The binder covers a surface of a Roadblock/LAMTOR2 domain-containing protein from a Myxococcales bacterium. On one side of this surface, a helix presents acidic, aliphatic and aromatic side chains. On the other, a short strand and loop expose their backbone and lead into a helix bearing a tryptophan.

Target sequence: MTTHDRRQHRSDDPLVALHYQLATARARENLDAMVLADGSGIVVAGAGSWAVCEEIAAYAPLLAESDPAPVSTRISELRDAVLVQPLAYSDGPVFLCARGEASHAAIASTAEGIVRILRAA

The starting design is a 70-residue minibinder that meets this surface with its second and third helices.

Starting sequence: DLREIYELFKKFLEENGDKFPEARRKNLEKMAKDIERVAELFEKEEDEEKKAPLAEIFYQLVEWFKAIAQ

The two are predicted to dock like this:
Amino acid sequence: MTTHDRRQHRSDDPLVALHYQLATARARENLDAMVLADGSGIVVAGAGSWAVCEEIAAYAPLLAESDPAPVSTRISELRDAVLVQPLAYSDGPVFLCARGEASHAAIASTAEGIVRILRAA
Amino acid sequence: DLREIYELFKKFLEENGDKFPEARRKNLEKMAKDIERVAELFEKEEDEEKKAPLAEIFYQLVEWFKAIAQ
């Protein structure tokens, strides 16, 4: 059911909605980066510099493991600095990642918004 | 002009895409598509308050494209 004459347009584009949610959360929490990554470690959407977002996304599947083996100094630093929350999604795993001092509540709220956007896509 | 910007990136990718490793090229292709989509939404949007977030997303994606292409 689509309408062409609504006087208000929420973003119907899932990509725009994801970027907006992540940018808003990053700004509200004063974070270095906020990133949604897929199961292959590719950036789906985010806010922050590309270098930071790309690295976080690439390591997200590893950082999400509940019993990680220490493999390098860089991975240890990332584990200390990055919060990763796996999200259930029909097309495979996705990871919500935040670099900085984000509260657990802020990450959970962002995750709920991301899941709503992904379900509506 | 947002159209001029994304058309330049599409041309760049057509002319130079084969010079990048596959993973980088795929990221550049994704960014170019996303940049064009956001620009189209920006041009259609009539509410100035809603245009500002679209512009912010557009210019972040432009910076991402440039960073990948370095």

All structures and binding outcomes here are computed predictions, and none has been measured. Each variant is made from, and compared with, the working design, meaning the best one up to that point.

## Variant 1: R37I, L41F, E45N

Replacing R37 with isoleucine, L41 with phenylalanine and E45 with asparagine leaves predicted affinity about the same. On helix 2, I37 trades a salt bridge with target D13 for simple packing, while F41 keeps the leucine's contacts with target D13 and V16 and adds D12. Loop position 45 has no stable partner in either form. The salt bridge appears dispensable in this combination, perhaps because the larger ring compensates. The starting sequence remains the working design.

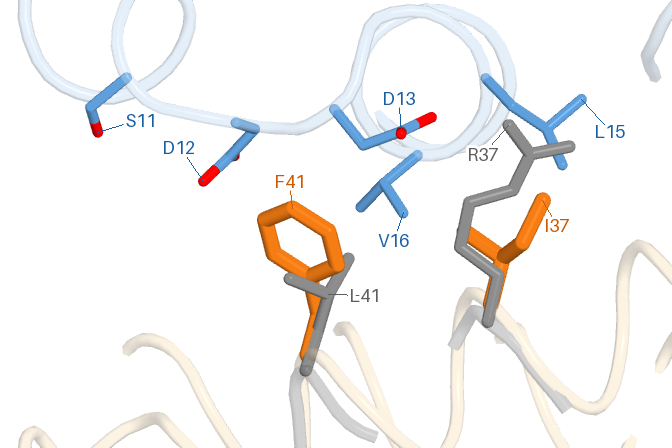
L41F and R37I near target D12, D13 and V16, with old side chains in gray, new ones in orange and target residues in blue. The close-ups each come from a single predicted structure, whose polar contacts are dashed; the discussion ignores those that don't recur across predictions.

## Variant 2: P53E

The P53E variant ranks level with the working design and is not kept. Glutamate rests against target Y20 from helix 3, as proline does. Its methylene groups may supply enough nonpolar surface to stand in for the proline ring.

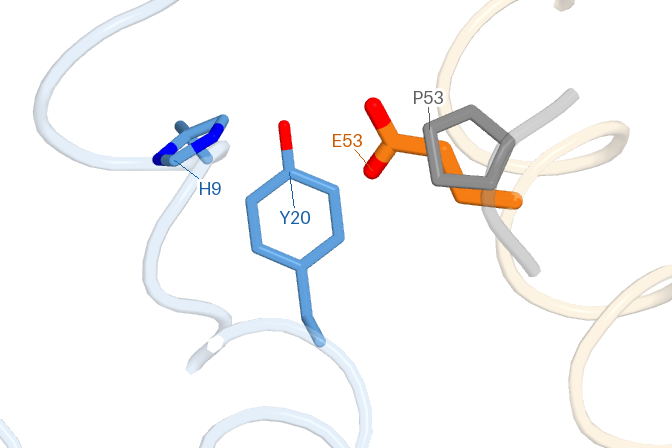
P53E with target H9 and Y20.

## Variant 3: P53I

With P53I, computed binding goes down sharply. Isoleucine still meets target Y20, but on helix 2, binder K30 loses its packing against target V44. Since glutamate is tolerated here, the loss of proline is an unlikely cause. A bulky side chain that branches close to the backbone may instead disturb how the binder sits.

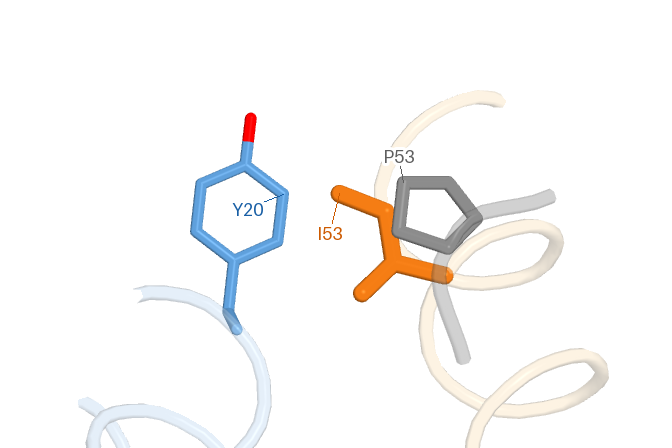
P53I beside target Y20.

## Variant 4: K30E, R37F, L41A

The combination of K30E, R37F and L41A is strongly disfavored by the calculation. E30 gives up the lysine's packing and backbone hydrogen bond with target V44. F37 leans on target V16 instead of pairing with D13, and A41 no longer reaches either residue. The binder shifts, and its N27 leaves target W50. With so much of helix 2 altered, no single replacement can be blamed.

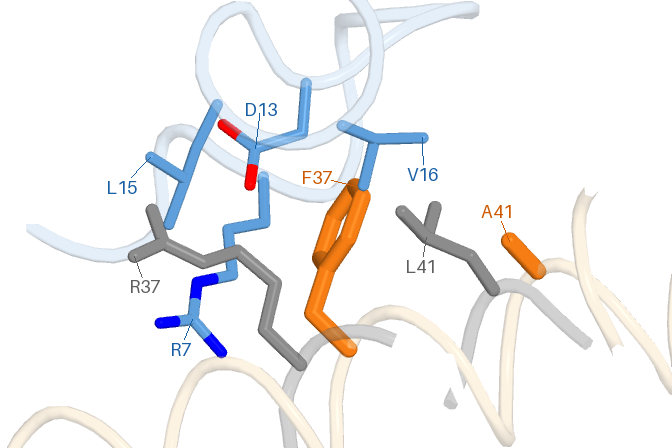
R37F and L41A with target D13, L15 and V16.

## Variant 5: L61S

Predicted affinity is much lower with L61S. The leucine on helix 3 only grazes target H19, and serine makes no lasting contact. So small a change at the interface does not explain the drop. Leucine may support neighboring side chains or the binder's own fold, a job poorly suited to a small polar residue.

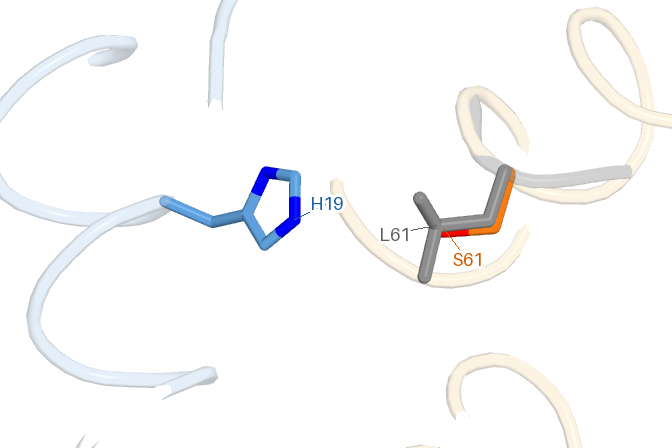
L61S near target H19.

## Variant 6: K33R

K33R leaves computed binding essentially unchanged and is not carried forward. Neither side chain at this helix 2 position engages the target consistently, and the positive charge is preserved, so the target probably sees little difference.

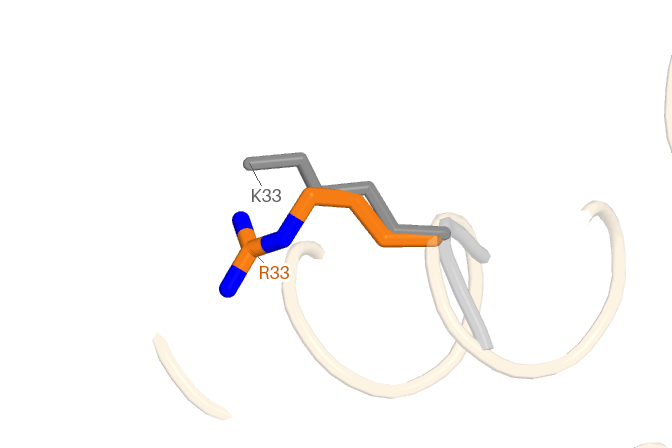
K33R, with no target residue near enough to draw.

## Variant 7: R37K

The calculation has no clear preference between R37K and the working design. Lysine retains the salt bridge to target D13 and also lies against that residue. Either long, positively charged side chain seems to suit this acidic spot, and the working design keeps its arginine.

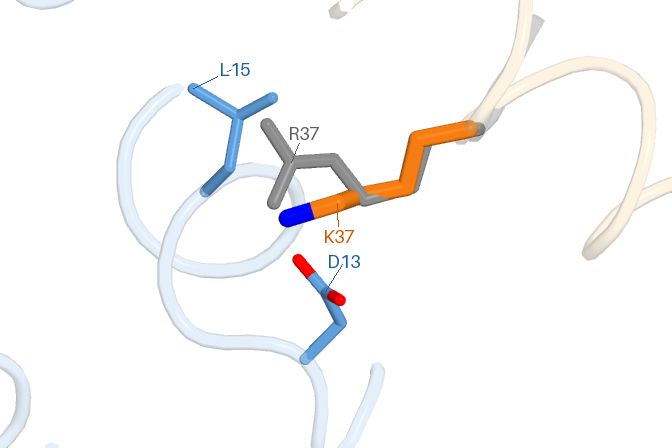
R37K with target D13 and L15.

## Variant 8: R37Q, K50R, A67G

Together, R37Q, K50R and A67G are predicted to diminish binding greatly. Q37 reduces the salt bridge with target D13 to a hydrogen bond. Binder R50 brushes target Q8, H9 and R10, where lysine brushes only R10, and G67 loses the alanine's contact with target W50. Glycine removes a methyl group and tends to destabilize helices, making it a plausible cause, though its effect is not isolated.

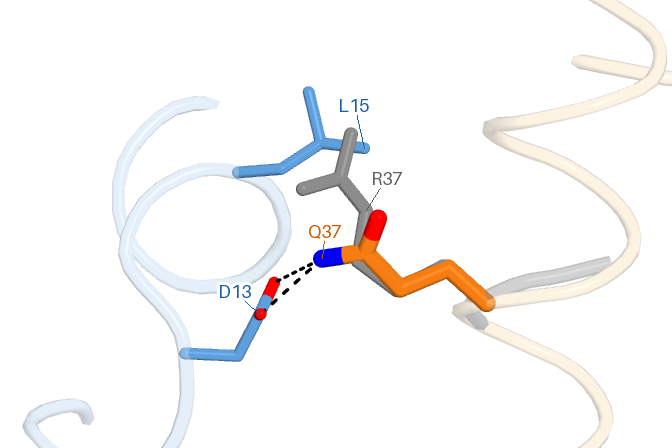
R37Q with target D13 and L15.

## Variant 9: K50Q

With K50Q, predicted affinity holds roughly steady. The lysine on helix 3 has only a glancing contact with target R10, and glutamine has no persistent one. The charge at this position appears to matter little, and the replacement is not adopted.

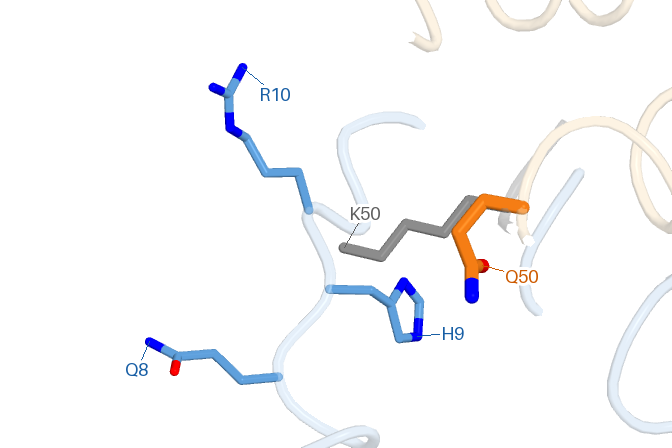
K50Q near target Q8, H9 and R10.

## Variant 10: N27I, D34W, I57S

The variant carrying N27I, D34W and I57S ranks far worse. In the working design, N27 touches target W50, D34 touches target L15, and I57 lies across target H19 and Y20. The variant cannot be placed reliably on the target, so its contacts are unknown. Tryptophan may be too large, or serine may remove needed nonpolar surface, but both ideas are conjecture.

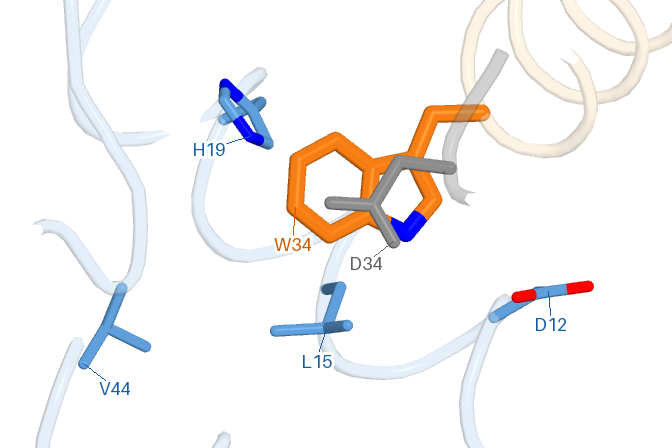
D34W with target D12, L15, H19 and V44.

## Variant 11: Q60I

Computed binding goes down steeply with Q60I. From helix 3, glutamine hydrogen-bonds to the backbone of target G46 and G48. Isoleucine sits against target A47, but its side chain cannot form those bonds, and binder K30 also loses its packing on target V44. This exposed backbone apparently needs a polar partner.

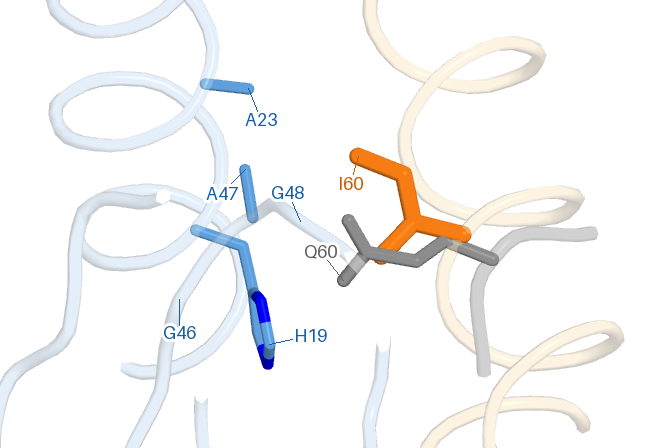
Q60I with target G46, A47 and G48.

## Variant 12: E45N

On its own, E45N ranks worse than the working design. This loop position has no stable target contact before or after. Elsewhere, binder R37 gains contact with target V16 and binder L41 loses contact with target D13, which does not clearly explain the result. The same replacement is part of the neutral variant 1, where the accompanying changes may offset it.

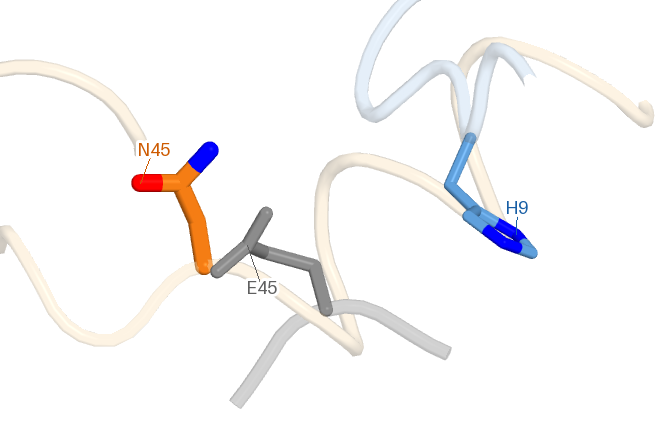
E45N with target H9.

## Variant 13: D34L

D34L is predicted to boost binding. Both side chains reach from helix 2 to target L15, but leucine offers that nonpolar residue a hydrocarbon partner and probably avoids the cost of partly burying a charge. Binder R37 gains contact with target D12, and binder L54 with target Y20. Meanwhile, binder N27 leaves target W50, and binder K30 loses both its hydrogen bond and its packing with target V44, so those interactions appear not to be essential. The D34L variant becomes the working design.

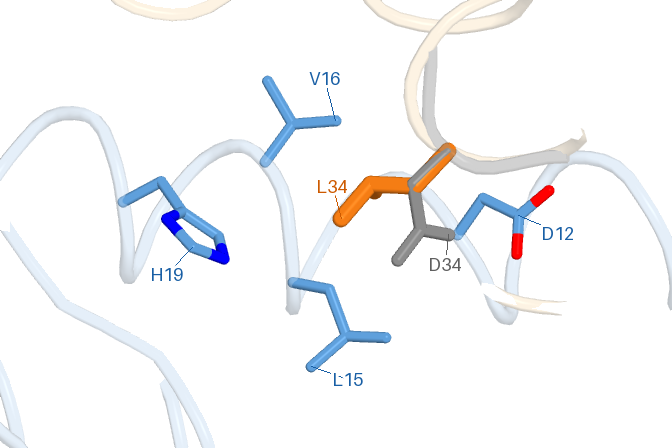
D34L with target D12, L15, V16 and H19, the old binder being overlaid on the new pose.

## Variant 14: N27Q, P53K, I57V

Predicted affinity is higher when N27Q, P53K and I57V are added. Q27 skims target W50, which the asparagine in the working design does not steadily reach. K53 keeps the contact with target Y20 and extends to A23, while the smaller V57 holds target H19 and releases Y20. Binder L34 and R37 also gain contact with target V16, and binder L61 settles against target H19. The helices may seat more snugly, although the credit cannot be divided among the replacements. All three join D34L in the working design.

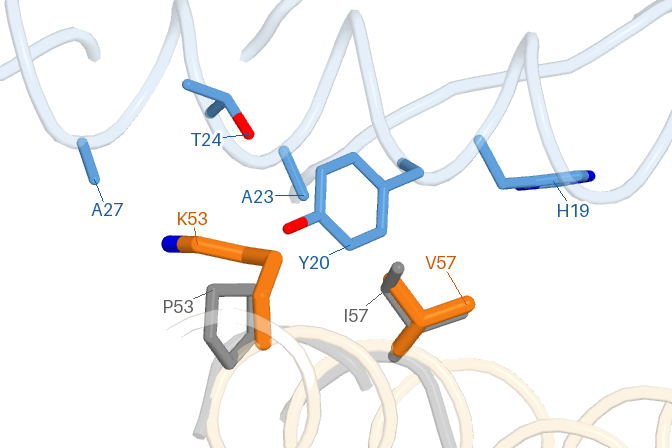
I57V and P53K with target H19, Y20 and A23.

## Variant 15: R37G, L54F, I68A

The calculation disfavors the set R37G, L54F and I68A. Arginine lies along target H9, D12 and V16 and pairs with D13, whereas glycine only grazes V16. F54 adds target V16 to the existing Y20 contact, and A68 still meets target W50. Elsewhere, binder R24 forms a salt bridge with target E54, and binder Q27 and M31 close against target W50. These gains do not rescue the variant, possibly because glycine both removes the arginine's contacts and loosens helix 2.

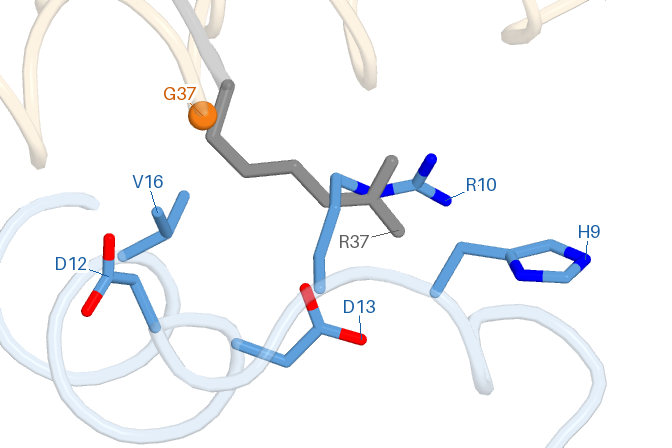
R37G with target H9, D12, D13 and V16.

## Variant 16: R37I, L54I, A67M

Combining R37I, L54I and A67M gives a far lower predicted affinity. I37 loses the salt bridge and retains only faint contact with target D13 and V16. I54 still touches target Y20, and M67 still touches target W50. The clearest loss is at binder position 37, but R37I is tolerated in variant 1 among different neighbors, so the altered shapes at positions 54 and 67 may also contribute.

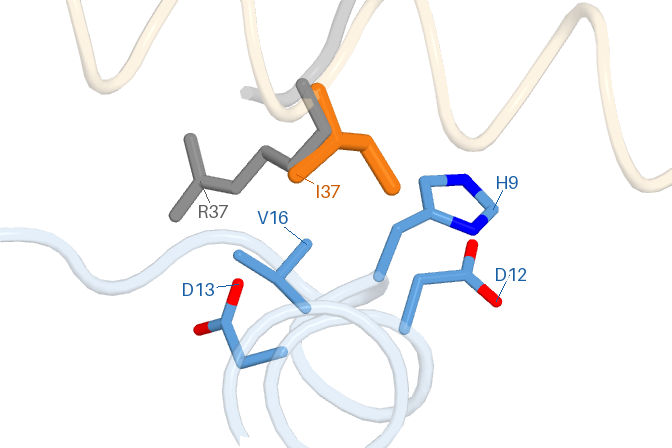
R37I with target H9, D12, D13 and V16.

## Variant 17: E40R

E40R makes no appreciable difference to computed binding and is not kept. Glutamate on helix 2 lightly touches target H9, and arginine finds no steady partner. Tolerance of a charge reversal suggests that this position lies at the margin of the interface.

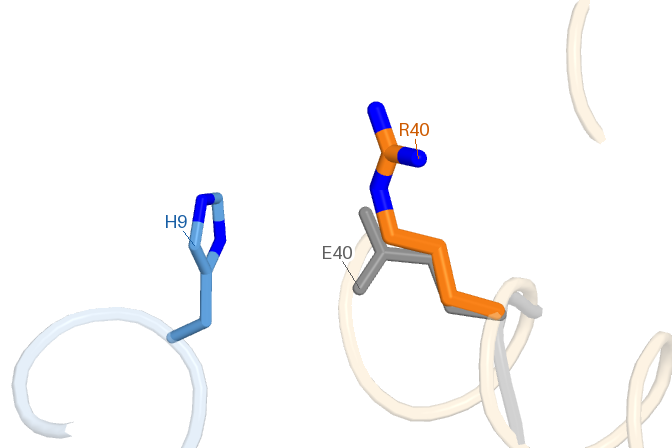
E40R near target H9.

## The resulting design

The best design overall is variant 14, which carries N27Q, D34L, P53K and I57V. It ranks far better than the starting design, and its interface is predicted with confidence.

Final sequence: DLREIYELFKKFLEENGDKFPEARRKQLEKMAKLIERVAELFEKEEDEEKKAKLAEVFYQLVEWFKAIAQ

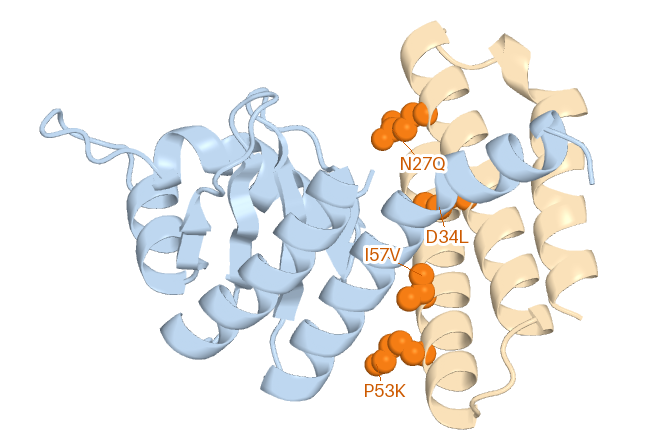
The whole final complex, with the target in pale blue, the binder in pale orange and the side chains that differ from the start as orange spheres.

## What the target wants from a binder

Around target L15 and V16, the predictions favor nonpolar side chains, supplied by binder L34, V38 and L41. D34L is the only replacement that raises predicted affinity on its own. Beside target D13, a long, positively charged residue at binder position 37 is the safest choice, with arginine and lysine comparable in the starting design. Most variants lacking that charge rank worse, though all of them carry other changes too.

Over target H19, Y20 and A23, the favored arrangement is binder K53 with the aliphatic L54, V57 and L61. The backbone of target G46 and G48 calls for a hydrogen-bonding side chain, provided by binder Q60. Binder W64 spans target H19, V43, G46, W50 and C53 and hydrogen-bonds to the G48 backbone. It looks like a central anchor, although no variant tests it. Binder A67 and I68 complete the nonpolar cover on target W50.

The predictions argue directly against isoleucine at binder position 53 or 60, serine at 61 and, less strongly, asparagine alone at 45. Glycine in the contacting helices and tryptophan at position 34 also deserve caution, though that evidence comes only from combined replacements.